User: The target is an AIG1-type G domain-containing protein from Caenogastropoda: MNLWRTPTFPDERHRTTFPSNEVRLAIVGKTGNGKSSAGNTILGKDFFKPARGMCSGTEKCDWHQAYRNGQKIQVTDSPGVCDTHRTKDEVQREIAKCVASCTPGPHAILMILRCDRRFTDEEYEAYQELKTLFGSSLTDFMILVFNGLDELEGGNTTLGDELKKQHPKLRQVLGEAKGRFVGFNNIADWEKRREQGDKLIDMVNQLVARNQGRCFTNDLVESFEEKFQEEMDMEGKDRDEIKEEIIKEKNPCFLAVLLNALTFGLVPKNACSVM

The starting design is a 74-residue minibinder: MTLYELLKEMYEKGEITISQLFEVAFEFKEELSEEELDLVVDFYLDMVEKGEYKFDVDSNEEAFEEVLKAYEAQ

Computed backbone of the complex, before any changes:
């Protein structure tokens, strides 16, 4: 029996610390899983506008922040990464905006799924792509968020019972996230929605404590943080001002710096396979 | 005794938490069959539904050491 594989502490790069009341969340998931609605439930009011049904080609990385119970919560909502209407340059730009909005790194990555639909091979492949892009340590910061809880609340089925019926690959994803999950009913009144958001934030705070205050980082995120420090020093701007400029595409020179860092970090490692 | 049977027994005796059971099982998933992993997940979900879940803030290193010690002793 091979039990030598004890849990390891996070990478030393994950030891970056910042003011104790700030928590940064990155939301990921398939278009149509309700990422914006989950983000609003977490923030406690309607900040994100759903892009459902109209034109998926206009969905963009966005970020908002709110104070919840004296704590600053920042949420980045990523666009759907599997959107076939986007060019390679458009995808890279949105990835850069999402990484930038999370600097110095997210404290949790929220994978938005649905409990009222089957977990798909497409969703599993997207999960694997995230791990490939950011590294397998990403899962140490991951929480699964199951939207569609309202579809179960009228029946005899619990969230746990529904998850038992799901594709075996979902059980693998849950295992890699160390069992961290919650369910959201995003059509409830705001009192219930804020209670659900508070439960998620409590789980995030416990995860932050387990990670010893560290956020997720890797070479790419670290490179973006270095560029942010230089830009803040040079321009005399705070981090949130620069994040807003990048999200709104109102600082094309700095966005170009970030895109160059993204392309360099991705291309050298993958180009040798003659892609 | 299999690793799954040991983990479940240690949980029922109060020696490890349900969160520790889940994490240890997945750290050593190569020592479990696919059927045993499914049983771990189903058991975990049942205990979470019953409200027995406690999110462990600290590292599970001691749980790993206790399980390893118990498993090698048999």
């Amino acid at each position: 029996m091979n039990l030598w594989r004890t849990p390891t502490f996070p990478d030393e790069r994950h030891r970056t610390t910042f003011p104790s009341n700030e928590v940064r969340l990155a939301i990921v998931g398939k278009t149509g899983n309700g990422k914006s609605s989950a983000g609003n439930t977490i923030l406690g009011k309607d900040f994100f506008k759903p892009a459902r049904g109209m034109c998926s080609g206009t969905e963009k990385c966005d970020w908002h922040q709110a104070y919840r119970n004296g704590q600053k919560i920042q949420v980045t909502d990523s666009p759907g990464v599997c959107d076939t209407h986007r060019t390679k340059d458009e995808v890279q730009r949105e990835i850069a905006k999402c990484v930038a909005s999370c600097t110095p790194g997210p404290h949790a990555i929220l994978m938005i799924l649905r409990c009222d639909r089957r977990f798909t091979d497409e969703e599993y492949e997207a999960y694997q792509e995230l791990k490939t892009l950011f590294g397998s340590s990403l899962t140490d910061f991951m929480i699964l968020v199951f939207n569609g809880l309202d579809e179960l609340e009228g029946g005899n089925t619990t969230l746990g019972d529904e998850l038992k019926k799901q594709h075996p690959k979902l059980r693998q994803v849950l295992g890699e996230a160390k069992g961290r999950f919650v369910g959201f009913n995003n059509i409830a009144d705001w009192e219930k929605r804020r209670e659900q958001g508070d439960k998620l934030i409590d789980m995030v705070n416990q995860l932050v404590a387990r990670n010893q205050g560290r956020c997720f980082t890797n070479d790419l995120v670290e490179s973006f943080e270095e560029k942010f420090q230089e830009e803040m020093d040079m321009e005399g701007k705070d981090r949130d001002e620069i994040k807003e400029e990048i999200i709104k595409e109102k600082n094309p020179c700095f966005l170009a710096v970030l895109l160059n860092a993204l392309t360099f970090g991705l291309v050298p490692k993958n180009a040798c396979s003659v892609m | 005794m299999t690793l799954y049977e040991l983990l479940k027994e240690m949980y029922e005796k109060g020696e490890i938490t349900i969160s520790q059971l889940f994490e240890v099982a997945f750290e050593f998933k190569e020592e479990l069959s696919e059927e045993e992993l499914d049983l771990v997940v189903d058991f975990y979900l049942d205990m979470v539904e019953k409200g027995e879940y406690k999110f462990d803030v600290d590292s599970n290193e001691e749980a790993f050491e206790e399980v390893l010690k118990a498993y090698e002793a048999q």

How does it sit?

Model: Every structure and binding outcome here is a computed prediction, with no assay behind it. The binder's third helix sets L45 against target L163, K164 and F181, while its D38, D42 and D46 pair with target R171 and K164. From the second helix, F22 covers target L174 through G179, and E23 pairs with target R210. Loop residue F55 lies on target R180, Q206, L207 and R210. Throughout, residues numbered above 74 are the target's.

User: What do L45F and E49D do?

Model: The pair is predicted to bind better and becomes the incumbent. F45 keeps the leucine's contacts and adds G160 and L174, suggesting that the ring fills this hydrophobic patch more fully. D49 gains hydrogen bonds to T158 and the G160 backbone, despite nearby acidic D161. Either edit could be responsible.

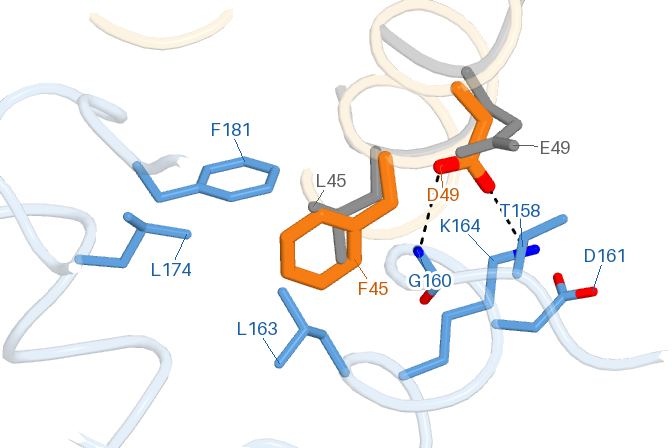
L45F and E49D near target T158, G160, L174 and F181, with old side chains gray, new ones orange and target residues blue. Throughout, dashed lines are the polar contacts of just the one model drawn; the discussion ignores those that don't recur across predictions.

User: What about E23K, D38I, V41A and D58P?

Model: Predicted binding is far worse. No reliable placement emerges, so any explanation is tentative, but the edits remove acids that pair with R210 and R171.

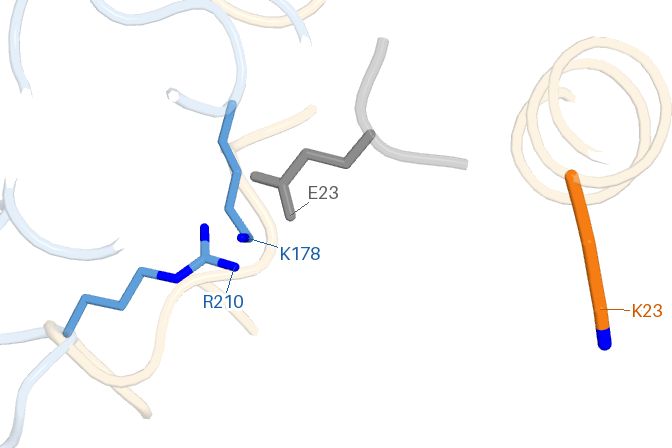
E23K near target K178 and R210, overlaid on the incumbent's pose.

User: And D42Q with F55D?

Model: This variant is predicted to bind much worse. Q42 loses the R171 salt bridge, and D55 only grazes Q206 and R210, where the ring made broad contact. The binder shifts, pulling F22 off its patch.

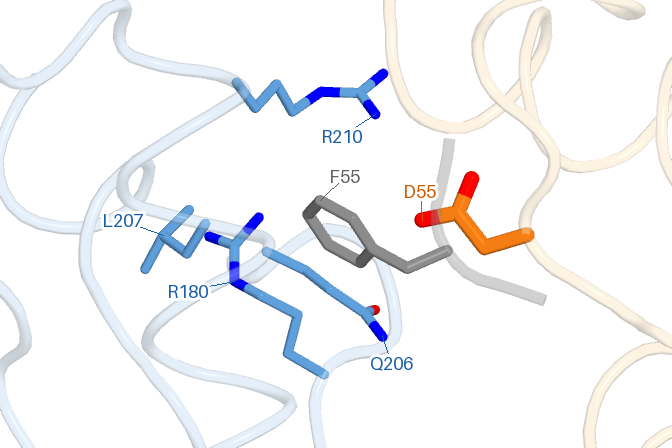
F55D beside target R180, Q206, L207 and R210.

User: How do E23R, F26P, F45A and V57M fare?

Model: They are predicted to bind far worse, and the pose is uncertain. Plausibly, alanine leaves a cavity, proline disrupts the second helix, and arginine repels R210.

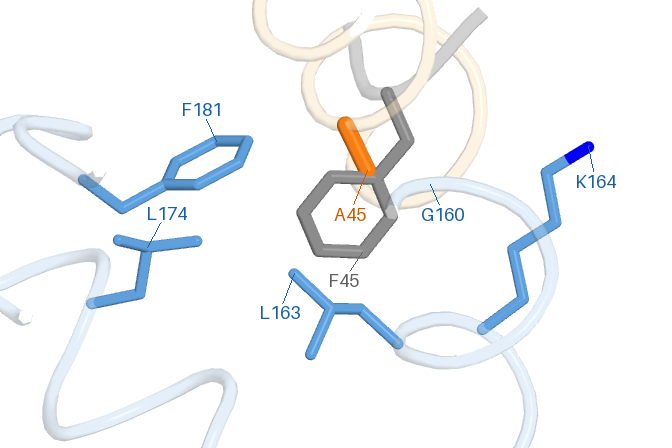
F45A near target L163, L174 and F181, superimposed on the incumbent's pose.

User: Next come F45M and V57H.

Model: The design is predicted to bind worse. Methionine stays hydrophobic but misses L174, and binder Y44 loses touch with F181. H57 adds contact with Q206, apparently without compensating.

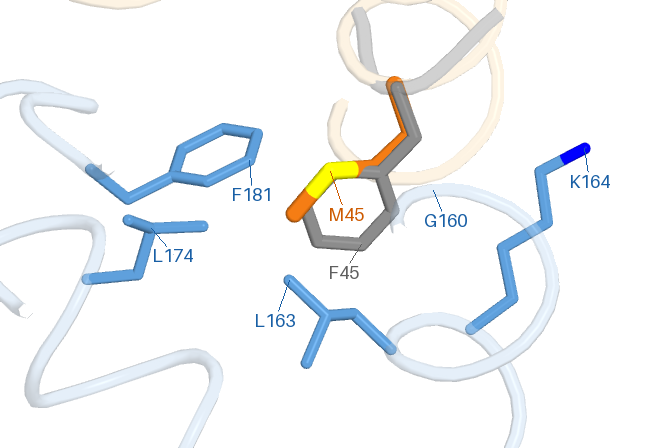
F45M among target L163, K164, L174 and F181.

User: What happens with L7K, F45L, F55I and V57T?

Model: Together they are expected to bind much worse. L45 gives up L174, while I55 trades L207 and R210 for M203 and a backbone hydrogen bond to Q206. T57 still touches A209. K7 lies off the interface, though replacing a leucine with a charge might disturb the fold.

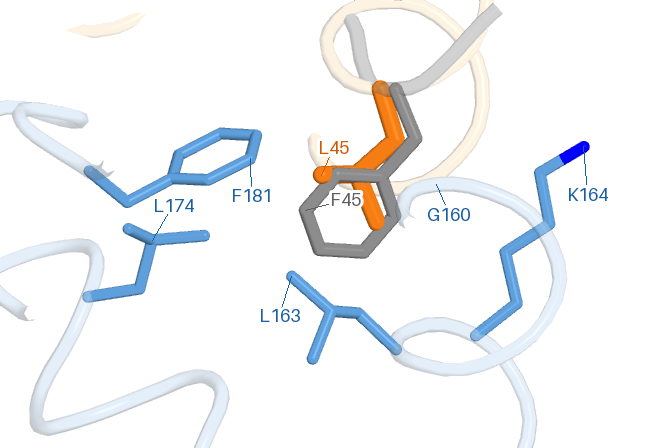
F45L among target G160, L163, L174 and F181.

User: And E31D, Y53Q, F55I and V57P?

Model: This round yields a new incumbent, predicted to bind better. Q53 keeps the tyrosine's M203 contact, and its amide adds hydrogen bonds to the backbone of G179 and F181. I55 again reaches M203 and bonds to Q206, this time retaining L207 and R210. P57 merely brushes the target, and D31 has no lasting contact. Since F55I appears in both rounds, its companions evidently matter.

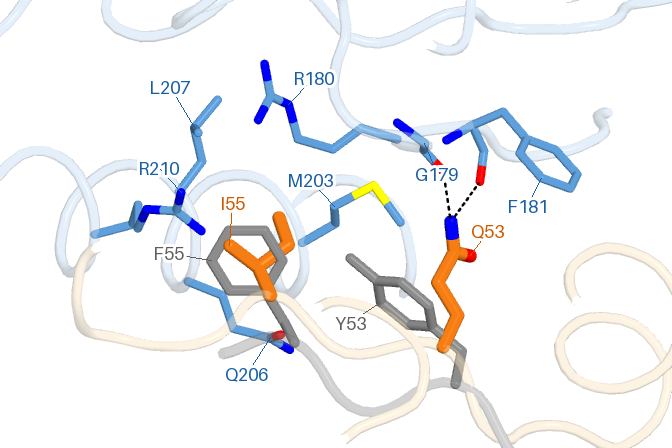
F55I and Y53Q beside target G179, F181, M203 and Q206.

User: What of F22Y with F26L?

Model: Predicted binding is about the same, so the incumbent stays. Y22 exchanges L174 packing for a hydrogen bond to the G175 backbone, perhaps an even trade. L26 rests on G175 as the phenylalanine does.

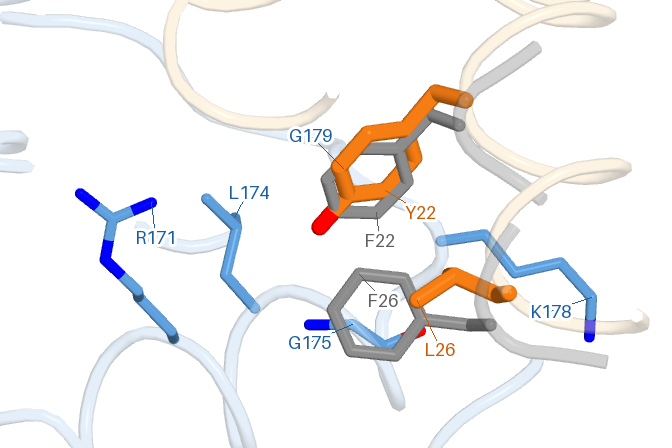
F22Y and F26L near target L174, G175 and K178.

User: How about E23D and D56F?

Model: They are predicted to bind far worse, which the contacts only partly explain. D23 keeps the R210 salt bridge, and F56 gains R180 and M203. However, I55 loses L207, hinting at a rearranged loop, and D38 loses its backbone hydrogen bond to R171.

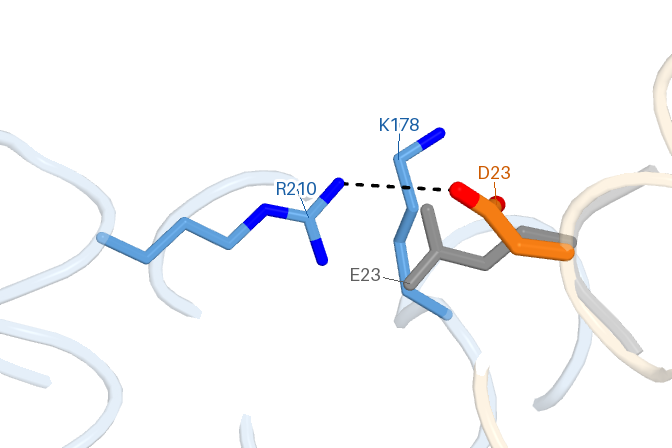
E23D beside target K178 and R210.

User: What do F26W and E27I change?

Model: Predicted binding is essentially unchanged, and neither edit is kept. Tryptophan extends from G175 to R171 and Q172, while position 27 remains clear of the target. Extra contact need not bring a gain.

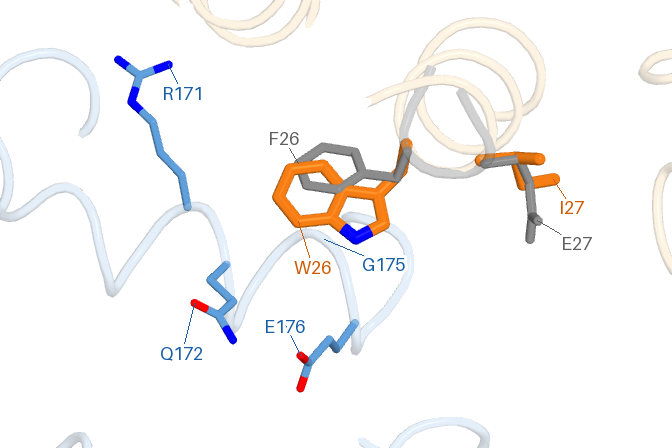
F26W and E27I near target R171, Q172 and G175.

User: Consider F22L, V41M, D42E and D49A.

Model: The combination is predicted to bind worse. L22 retains only K178, E42 loses the R171 salt bridge despite keeping its charge, and A49 cannot make aspartate's hydrogen bonds. M41 reaches L174 and binder K29 pairs with E176, but the losses seem to dominate.

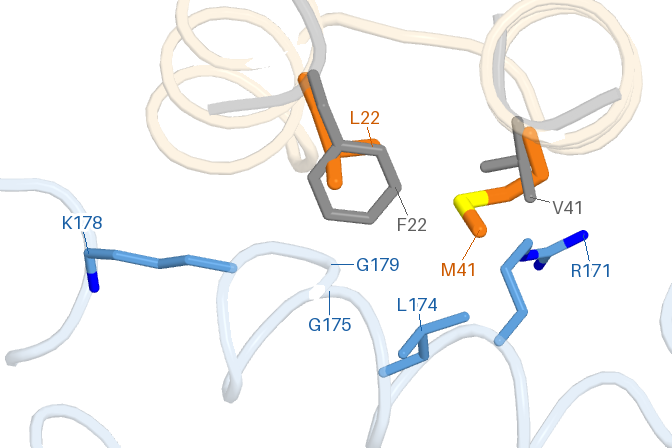
F22L and V41M near target R171, L174 and K178.

User: And E23K with F45I?

Model: The prediction is for much worse binding. K23 replaces the R210 salt bridge with likely repulsion. I45 holds L174 but loses L163 and F181, so touching L174 alone seems insufficient.

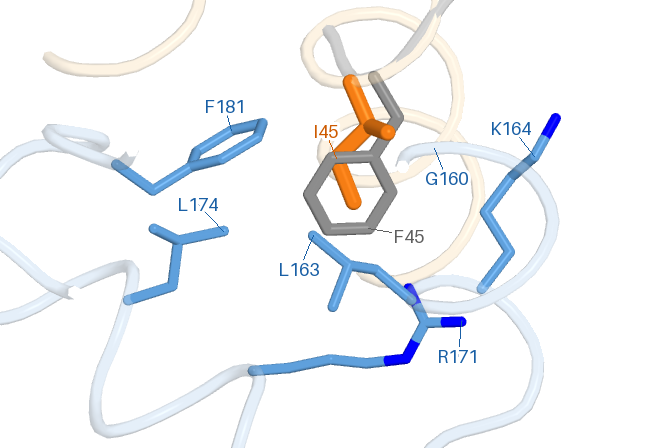
F45I among target L163, L174 and F181.

User: What about E23I, Y44H, D46E and D58Q?

Model: These are predicted to bind far worse. Uncharged I23 cannot pair with R210, and the longer E46 loses K164. H44 preserves the hydrogen bond to the G179 backbone but leaves F181. Q58, like the aspartate, hardly meets R210.

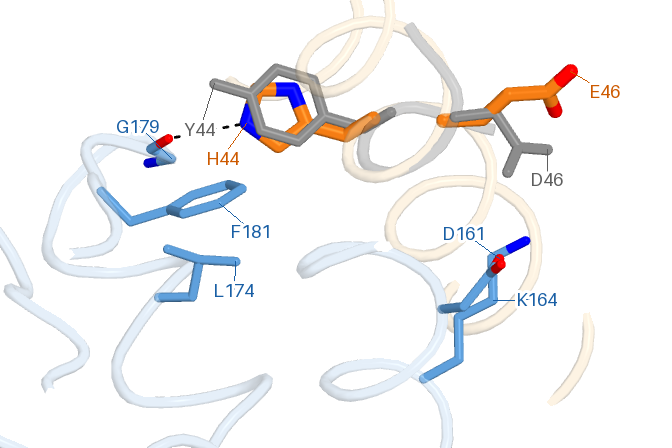
Y44H and D46E near target K164, G179 and F181.

User: Then F26L, D42Q, D58V and S59Y?

Model: Much worse binding is predicted. L26 still meets G175 and was tolerated alongside Y22, so suspicion falls more on Q42, which loses the R171 salt bridge. Positions 58 and 59 also lose their faint R210 contact, F22 leaves L174, and Q53 loses its bond to F181.

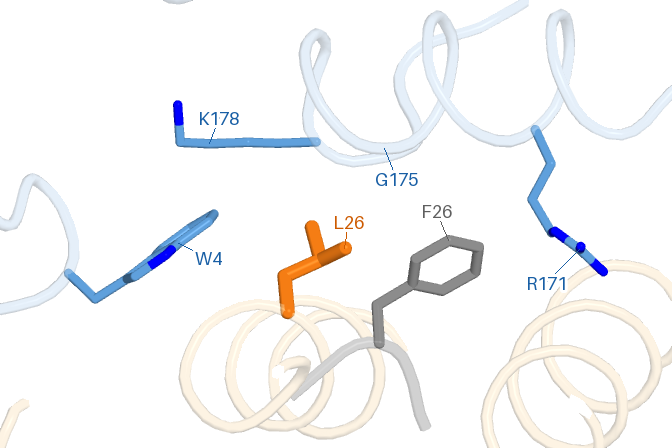
F26L near target R171, G175 and K178.

User: How do Q53F and I55L compare?

Model: Against the incumbent, they are predicted to bind worse. F53 still touches M203, but its ring cannot hydrogen-bond to the target backbone. L55, branched differently from isoleucine, loses M203 while keeping the other contacts.

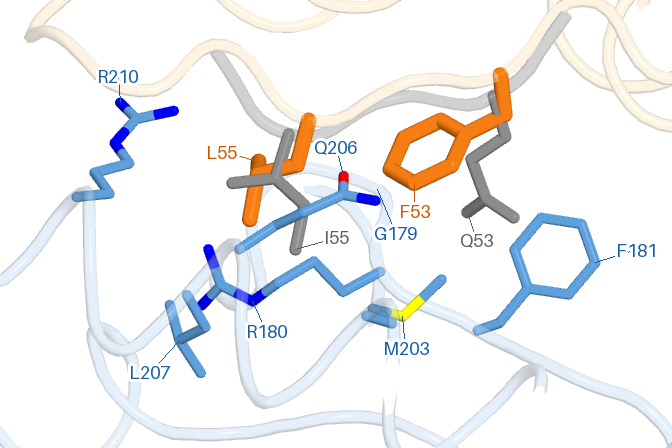
I55L and Q53F beside target G179, F181 and M203.

User: And F22L, D42W, F45L and Q53F?

Model: This set is expected to bind worse. Both leucines miss L174, and L22 also leaves G175 and G179. W42 forfeits the R171 salt bridge, and F53 the hydrogen bonds to the target backbone.

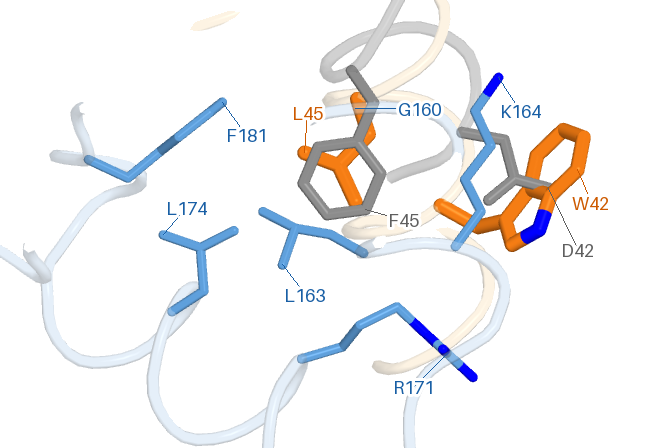
F45L and D42W near target K164, R171 and L174.

User: What do D38E and I55N do?

Model: They are predicted to bind far worse. E38 touches R171 without the salt bridge or hydrogen bond, suggesting that length matters as well as charge. Polar N55 keeps M203 and Q206 but abandons R180, L207 and R210.

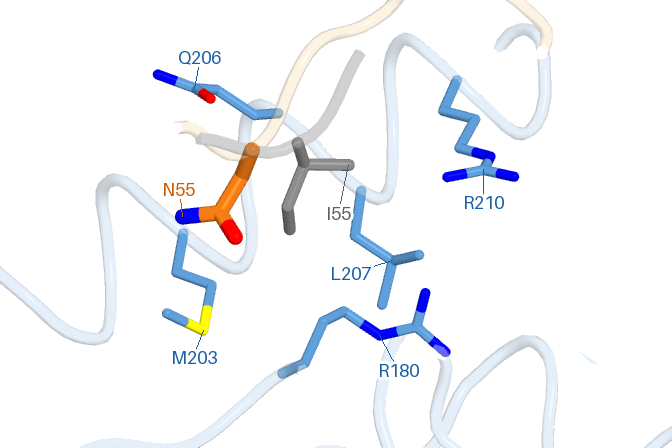
I55N beside target R180, M203, L207 and R210.

User: Which design is best overall?

Model: The incumbent from round seven, carrying E31D, L45F, E49D, Y53Q, F55I and V57P, is predicted to bind better than the start, with a confidently modelled interface: MTLYELLKEMYEKGEITISQLFEVAFEFKEDLSEEELDLVVDFYFDMVDKGEQKIDPDSNEEAFEEVLKAYEAQ

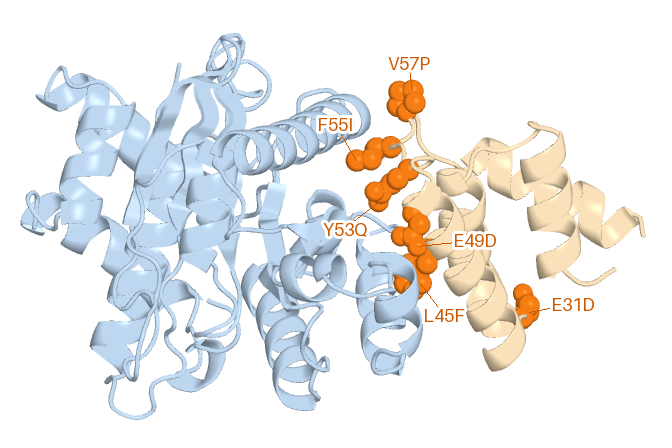
The final complex, with the target pale blue, the binder pale orange and side chains that differ from the start as orange spheres.

User: What does this target want from a binder?

Model: Edits always come in groups here, so individual preferences are inferences. The predictions favor phenylalanine at binder position 45, spanning L163, L174 and F181, aromatic residues at 22 and 44, and a hydrophobic residue at 55, with isoleucine fitting alongside Q53 and P57. They favor D38 and D42 facing R171, D46 facing K164, and E23 facing R210, plus hydrogen bonds from D49 and Q53 to the target backbone. Position 26 appears to accept several large hydrophobic side chains.

The predictions argue against smaller or nonaromatic residues at 45, polar ones at 55, and positive charge at 23. They also disfavor neutralizing the salt-bridging acids or lengthening those in the third helix.